The target was a DUF6086 family protein from Streptomyces.

Target sequence: MSCFFRLEGEDVWNPSNFVARLFIEEARTLARLLEVESGIGDIVDDECELSTKEFLNFTIALAERHWNTNNPTLKDLLAAVTGINCVLLDRVGQDFSGLDSECRDFWRHRMHAISRGMPQG

Starting minibinder sequence: DIFSFVISFFRAFLGNDDDEEEAEELAREFLSLAQSGNTAEARALARRAYRRIIRKNRQRDGSEEESEAVEQIAQFEFEQLEALIERFAQ

Folding the sequences together gives this model.
Amino acid sequence: MSCFFRLEGEDVWNPSNFVARLFIEEARTLARLLEVESGIGDIVDDECELSTKEFLNFTIALAERHWNTNNPTLKDLLAAVTGINCVLLDRVGQDFSGLDSECRDFWRHRMHAISRGMPQG
Amino acid sequence: DIFSFVISFFRAFLGNDDDEEEAEELAREFLSLAQSGNTAEARALARRAYRRIIRKNRQRDGSEEESEAVEQIAQFEFEQLEALIERFAQ
Repeated sequence: MSCFFRLEGEDVWNPSNFVARLFIEEARTLARLLEVESGIGDIVDDECELSTKEFLNFTIALAERHWNTNNPTLKDLLAAVTGINCVLLDRVGQDFSGLDSECRDFWRHRMHAISRGMPQG
Repeated sequence: DIFSFVISFFRAFLGNDDDEEEAEELAREFLSLAQSGNTAEARALARRAYRRIIRKNRQRDGSEEESEAVEQIAQFEFEQLEALIERFAQ
């Protein structure tokens, strides 16, 4: 009982349905707080479509807020979704050119560890 | 997967970036309690962490916007930990 997240026609992540719903609701909550669209569609027949333009924009907003906030509690709370989003976008070749190079390098290093727990299917 | 979200919650509880090992220990303790049917203990651990996040956030002199975001996110994550406890109890 699992969900396939799809981005640009590819299966990029195949978590359990419980993990998928947890991620979706957390990510949508963060997108609302950042006042951006998440790019995350509804789950239909155990598949969830991600709209690349909106999902990339959301992830950049997350990464920038994480990088720039002086609130360490908020920084920690943002970290999980930001890391997961980076892995998903990396799997379809997105290069994060919208981020400052130091911020981009930070997430490139961090997402290697995160990706090890994220099966593609 | 679920472990990542639980670590983030407990890392916020501990309040600094260098406590990842302690956050992992707390996450493992929470999951062990929930999975072994010790639901009251799992809930108590999660509630204590949640209350500490809220208390520390309210004592912080900072942006009201960021403070409100922290409380909303922490409340949501606590609710998800309670839902996880209920799933293991089924």

Every structure and binding effect described here was predicted by computation, not measured.

The first candidate made R60L in a binder loop, and predicted binding stayed put. The arginine had rested against the target's Asn71 and Pro72, whereas leucine reached only Pro72. A hydrocarbon side chain suits a proline ring, but it offered no apparent advantage, and the starting design remained the current lead.

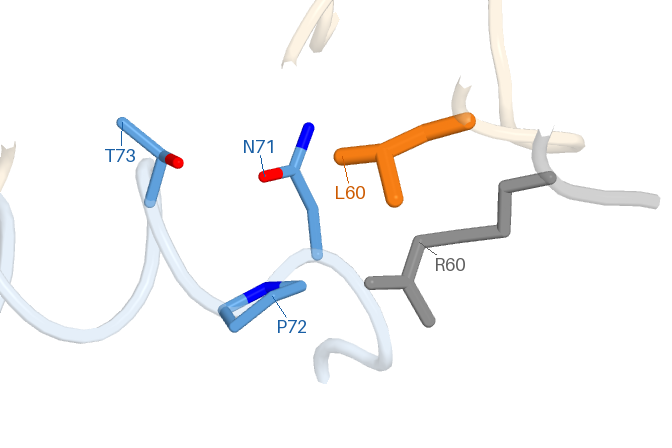
R60L beside target Asn71, Pro72 and Thr73, with the old side chain in gray, the new one in orange and target residues in blue. Each close-up shows one of several predicted models, with close polar atoms joined by dashes; some don't hold up in repeat predictions, and the text doesn't count them.

The I2F, F76N variant was expected to bind about as well as the current lead. Near the binder's N-terminus, Ile2 had touched target Phe18 and Leu22, while phenylalanine met Val19 instead. In helix 4, Asn76 traded the aromatic ring's packing against target Glu25 and Glu26 for a hydrogen bond to Thr29. The effects may have been small or may have cancelled, and neither mutation was kept.

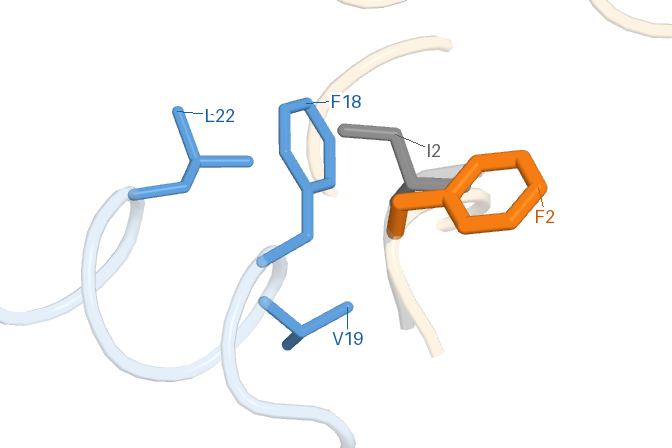
I2F with target Phe18, Val19 and Leu22.

Together, S4I and E66D helped predicted binding. In binder helix 1, Ser4 had only grazed target Ala80, but isoleucine reached the hydrophobic side chains of target Ile84 and Ile114. In helix 4, the shorter Asp66 preserved glutamate's hydrogen bond to target Thr69 and its contact with Leu74, and added a salt bridge to Arg65. The binder's Asn57 also gained a hydrogen bond to target Asn71. Either mutation could have supplied the benefit, and both went into the new lead.

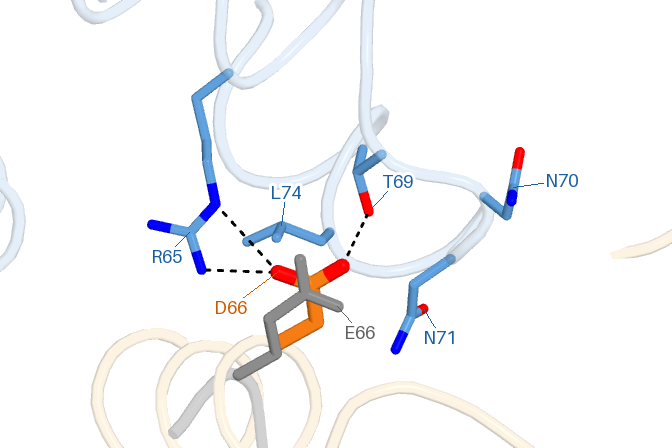
E66D with target Arg65, Thr69, Asn70, Asn71 and Leu74.

When introduced into helix 4, E77S had essentially no effect on modelled binding. The binder's Glu77 had sat close to another negative charge, the target's Glu26, and serine replaced that pairing with a hydrogen bond. Losses in binder helix 1 may have offset this: Ile4 left target Ile114, and Ser8 lost its hydrogen bond to the backbone of target Asp76. The mutation was set aside.

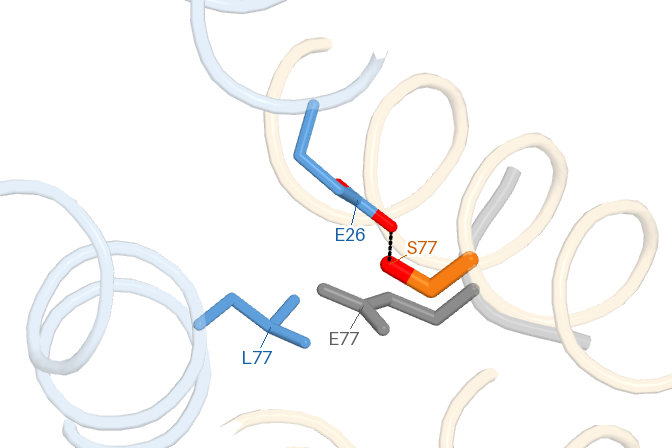
E77S with target Glu26 and Leu77.

Against the current lead, the E77Q variant roughly tied on predicted affinity. Glutamine removed the charge but only brushed the target's Glu26 and Leu77, while binder Gln80 picked up a hydrogen bond to target Glu25. Neutralizing this position was apparently not enough by itself, and the lead retained glutamate.

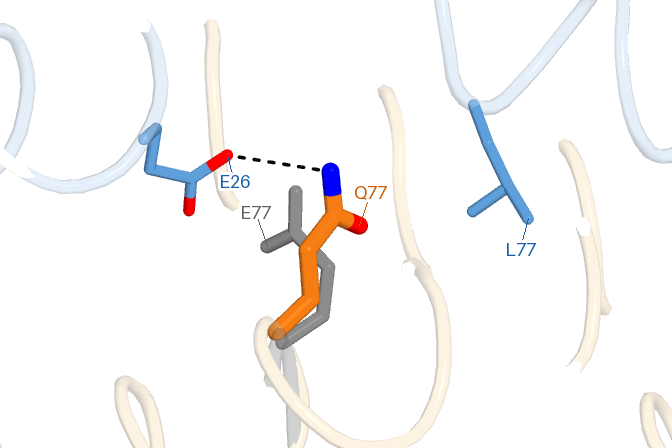
E77Q with target Glu26 and Leu77.

With N57S, A69E and E77G made together, predicted binding went down sharply. In binder helix 3, Ser57 lost asparagine's hydrogen bond to target Asn71. In helix 4, Glu69 formed a salt bridge with target Arg65, which alanine had hardly touched, and Gly77 had no lasting contact. The lost hydrogen bond, crowding by the larger glutamate or glycine's tendency to loosen a helix could each have contributed. All three mutations were dropped.

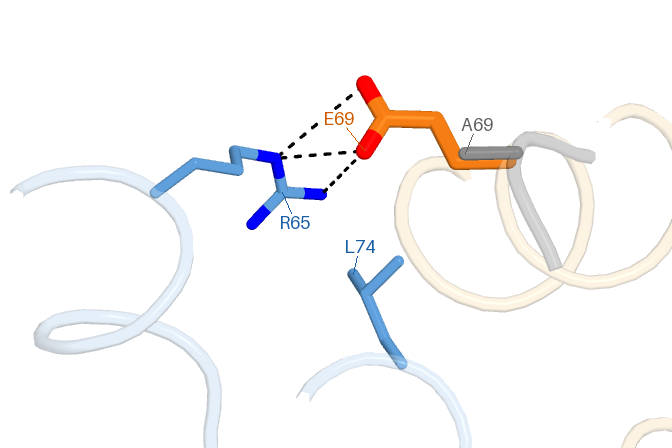
A69E with target Arg65 and Leu74.

The R11N, E77K variant was expected to match the current lead, more or less. In binder helix 1, Asn11 still touched target Asp76, but gave up arginine's salt bridge to it along with an unfavorable closeness to target Arg110. Binder Lys77 turned the like-charge pairing with target Glu26 into a salt bridge and lay against target Leu77. These trades may have balanced, and the lead was unchanged.

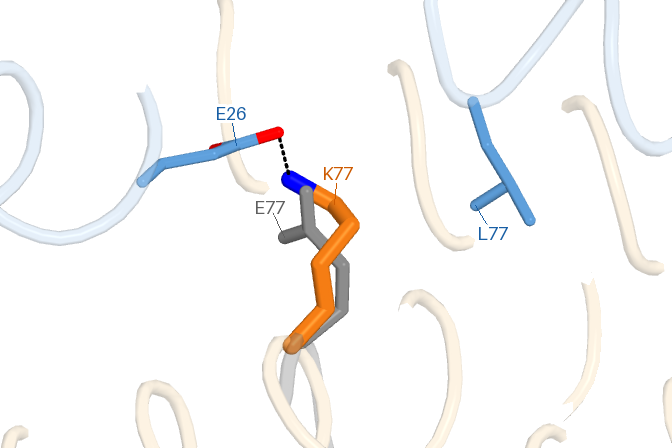
E77K with target Glu26 and Leu77.

The V70L change hurt predicted binding badly. In binder helix 4, valine and leucine both nestled against the target's Thr73, Leu74 and Leu77, so the contacts did not explain the loss. One plausible reading was that valine already filled this hydrophobic site and a longer side chain strained the fit. Valine stayed.

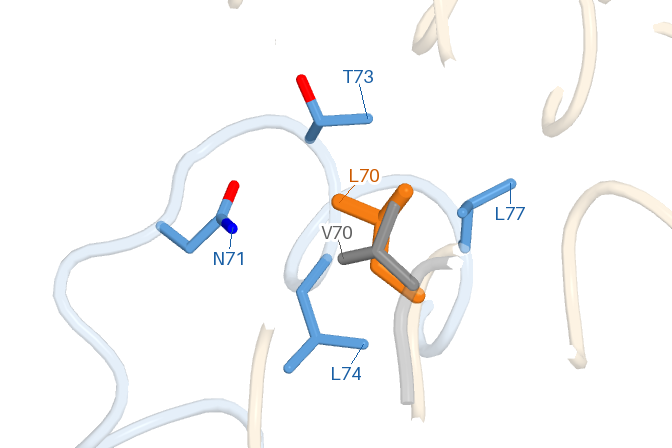
V70L with target Asn71, Thr73, Leu74 and Leu77.

When introduced into helix 1, A12V impaired modelled binding. Alanine had sat against target Leu77, and valine touched Asp76 as well. Meanwhile, binder Ile4 lost target Ile114 and binder Phe5 lost target Ala80. The branched side chain may have nudged the helix away, although those contacts had also disappeared in a candidate that tied. Alanine was retained.

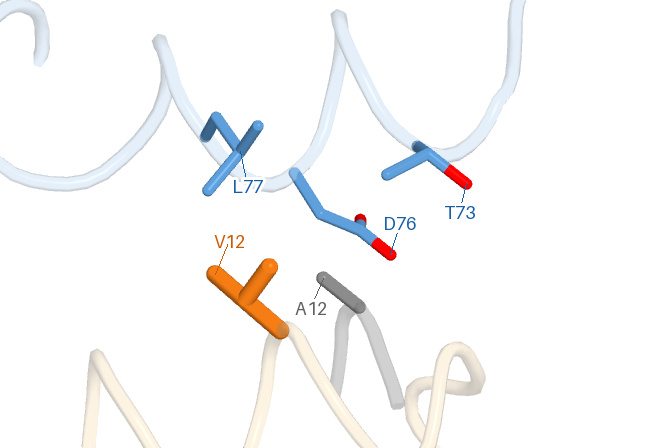
A12V with target Thr73, Asp76 and Leu77.

Against the current lead, the Q80N variant came out about even on predicted affinity. The shorter amide in binder helix 4 kept glutamine's contact with target Leu22 and added a hydrogen bond to Glu26. A surface hydrogen bond competes with water, which may explain why it brought no clear gain. The mutation was not adopted.

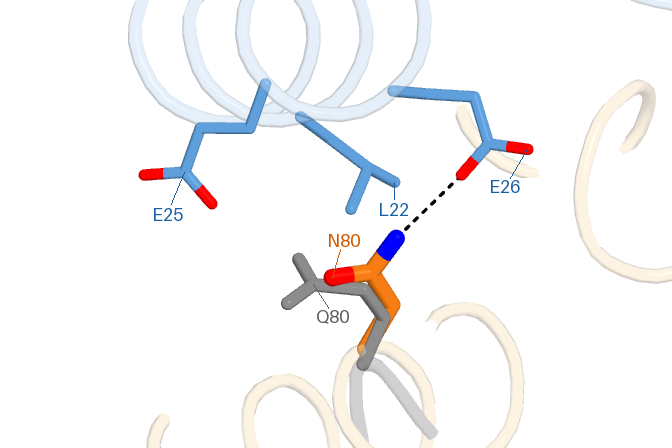
Q80N with target Leu22, Glu25 and Glu26.

With E77N made in the binder, predicted binding went up. Asparagine removed the negative charge beside target Glu26, while making only glancing contact with it and with target Leu77. Binder Gln80 also gained a hydrogen bond to the backbone of target Leu22. Charge relief could not be the whole explanation, since serine and glutamine had only tied, and the Gln80 bond had also appeared in the tied lysine candidate. The contacts left asparagine's advantage unresolved, but it became part of the lead.

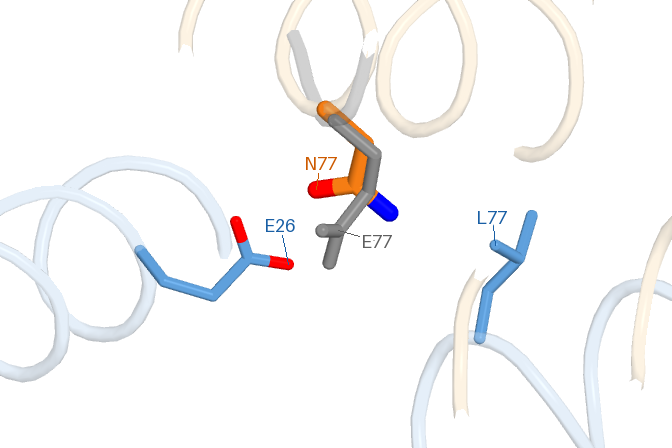
E77N with target Glu26 and Leu77.

The F5V, N77V variant was expected to bind less tightly than the current lead. In binder helix 1, Phe5 had spanned the target's Leu22, Phe23 and Ile84, whereas valine reached only Leu22. Binder Val77 scarcely met target Glu26, and binder Gln80 lost its bond to the target backbone. Underfilling the hydrophobic patch was a likely cost, but it could not be separated from placing a nonpolar group beside an acid. Neither mutation was kept.

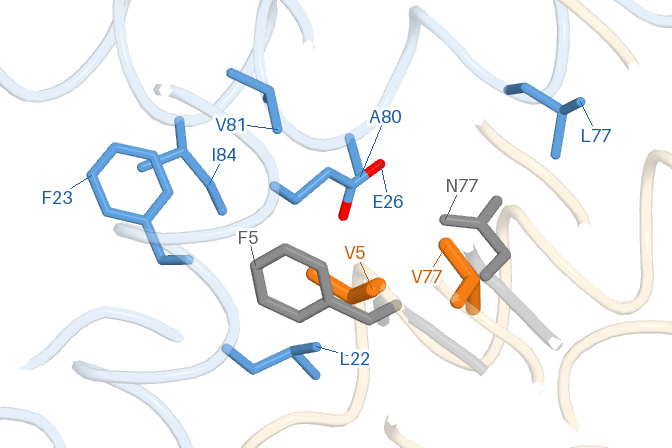
F5V and N77V with target Leu22, Phe23, Glu26, Leu77, Ala80, Val81 and Ile84.

The combination of Q35R, Q72E and R87H was about neutral for predicted binding. Position 35 in binder helix 2 stayed clear of the target with either residue. In helix 4, Glu72 maintained contact with target Leu33 and added a salt bridge to Arg32. His87 remained against target Phe18 without arginine's like-charge approach to Arg21. The charges looked better matched, but binder Gln80 lost its bond to the target backbone, and the lead stood.

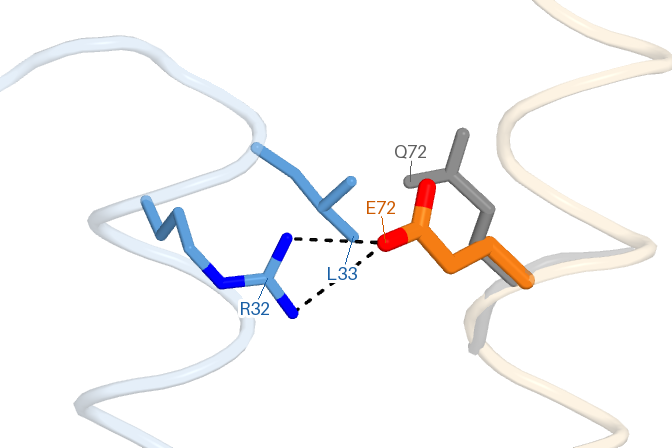
Q72E with target Arg32 and Leu33.

When introduced into a binder loop, N16P had little or no effect on modelled binding. Asparagine had skimmed target Asp76, while proline settled against target Pro72. This small nonpolar contact seemed to matter little, and it was not carried forward.

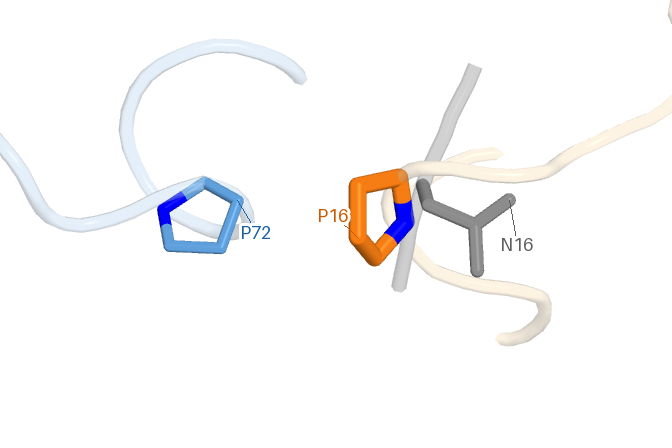
N16P with target Pro72.

Against the current lead, the I73V variant lost on predicted affinity. In binder helix 4, isoleucine had bridged the target's Leu30, Leu33 and Leu77. Valine, one carbon smaller, no longer reached Leu33, and neither did the neighboring binder Gln72. Binder Ala69 picked up contact with that leucine, but the cluster was probably less well filled. Isoleucine stayed.

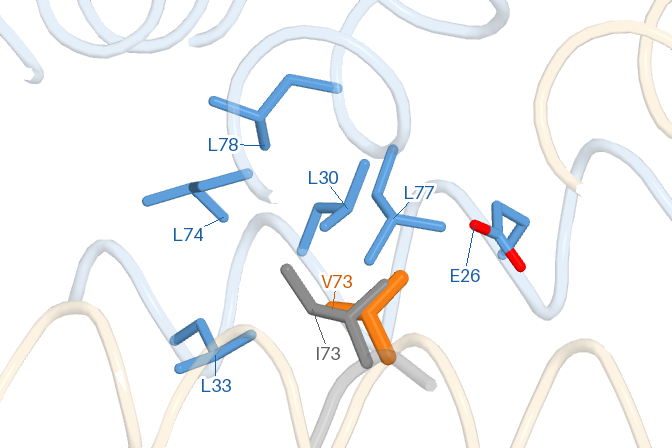
I73V with target Glu26, Leu30, Leu33, Leu74, Leu77 and Leu78.

With N77Q, L84I and R87H made together in helix 4, predicted binding rose. Binder Gln77 reached farther than asparagine, lying against target Glu26 and hydrogen bonding both to it and to the backbone of target Leu77. Binder Ile84 kept leucine's contact with target Phe18 and extended to Leu22. His87 again touched target Phe18 without the like-charge pairing with Arg21. Gln77 and His87 had each appeared in tied candidates, so the gain could have come from Ile84 or from the combination. All three entered the lead.

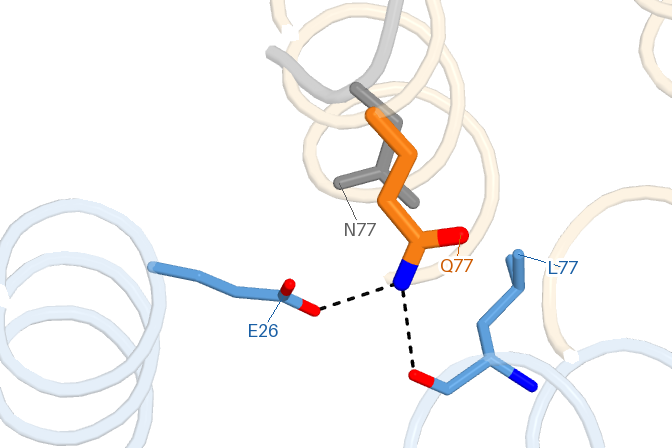
N77Q with target Glu26 and Leu77.

The I2P variant was expected to bind more tightly than the current lead. Binder Ile2 had leaned on target Phe18, whereas proline made only faint contact with Val19 and Leu22. The contacts did not account for the gain, though proline may have stiffened the loop leading into helix 1. The mutation was kept.

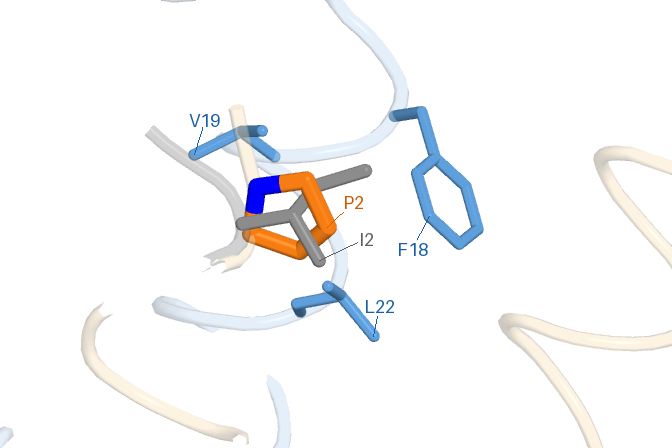
I2P with target Phe18, Val19 and Leu22.

This last candidate was the best overall, carrying I2P, S4I, E66D, E77Q, L84I and R87H relative to the start. It was predicted to bind far better than the starting design, and its interface was modelled with confidence.

Final sequence: DPFIFVISFFRAFLGNDDDEEEAEELAREFLSLAQSGNTAEARALARRAYRRIIRKNRQRDGSEEDSEAVEQIAQFQFEQLEAIIEHFAQ

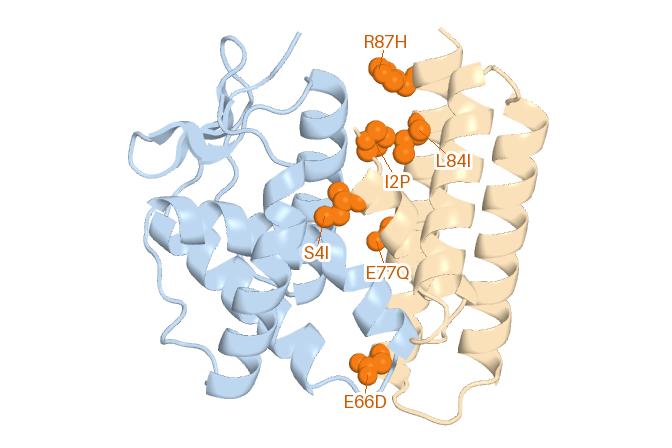
The whole final complex, with the target in pale blue, the binder in pale orange and side chains that differ from the start as orange spheres.

The predictions favored a binder whose helices 1 and 4 covered the target's hydrophobic surface with closely fitted side chains. Helix 1 supplied Ile4 against target Ala80, Ile84 and Ile114, the aromatic Phe5 against target Leu22, Phe23 and Ile84, and the small Ala12 against target Leu77. Helix 4 supplied the compact Val70 against target Thr73, Leu74 and Leu77, the longer Ile73 against the target's leucine cluster, and Ile84 against target Phe18 and Leu22. Proline was preferred over isoleucine at binder position 2.

Among the polar contacts, the favored design placed an acid at binder position 66, near target Arg65 and Thr69, and a neutral amide at binder position 77, near target Glu26. Binder positions 16, 60 and 80 tolerated the substitutions tried. The predictions argued against enlarging binder Ala12 or Val70 and against shrinking Ile73. With less certainty, because other mutations came along, they also disfavored shrinking Phe5 or putting glycine or valine at position 77. An added salt bridge or hydrogen bond often brought no predicted gain, while a one-carbon change in a well-packed side chain could be costly.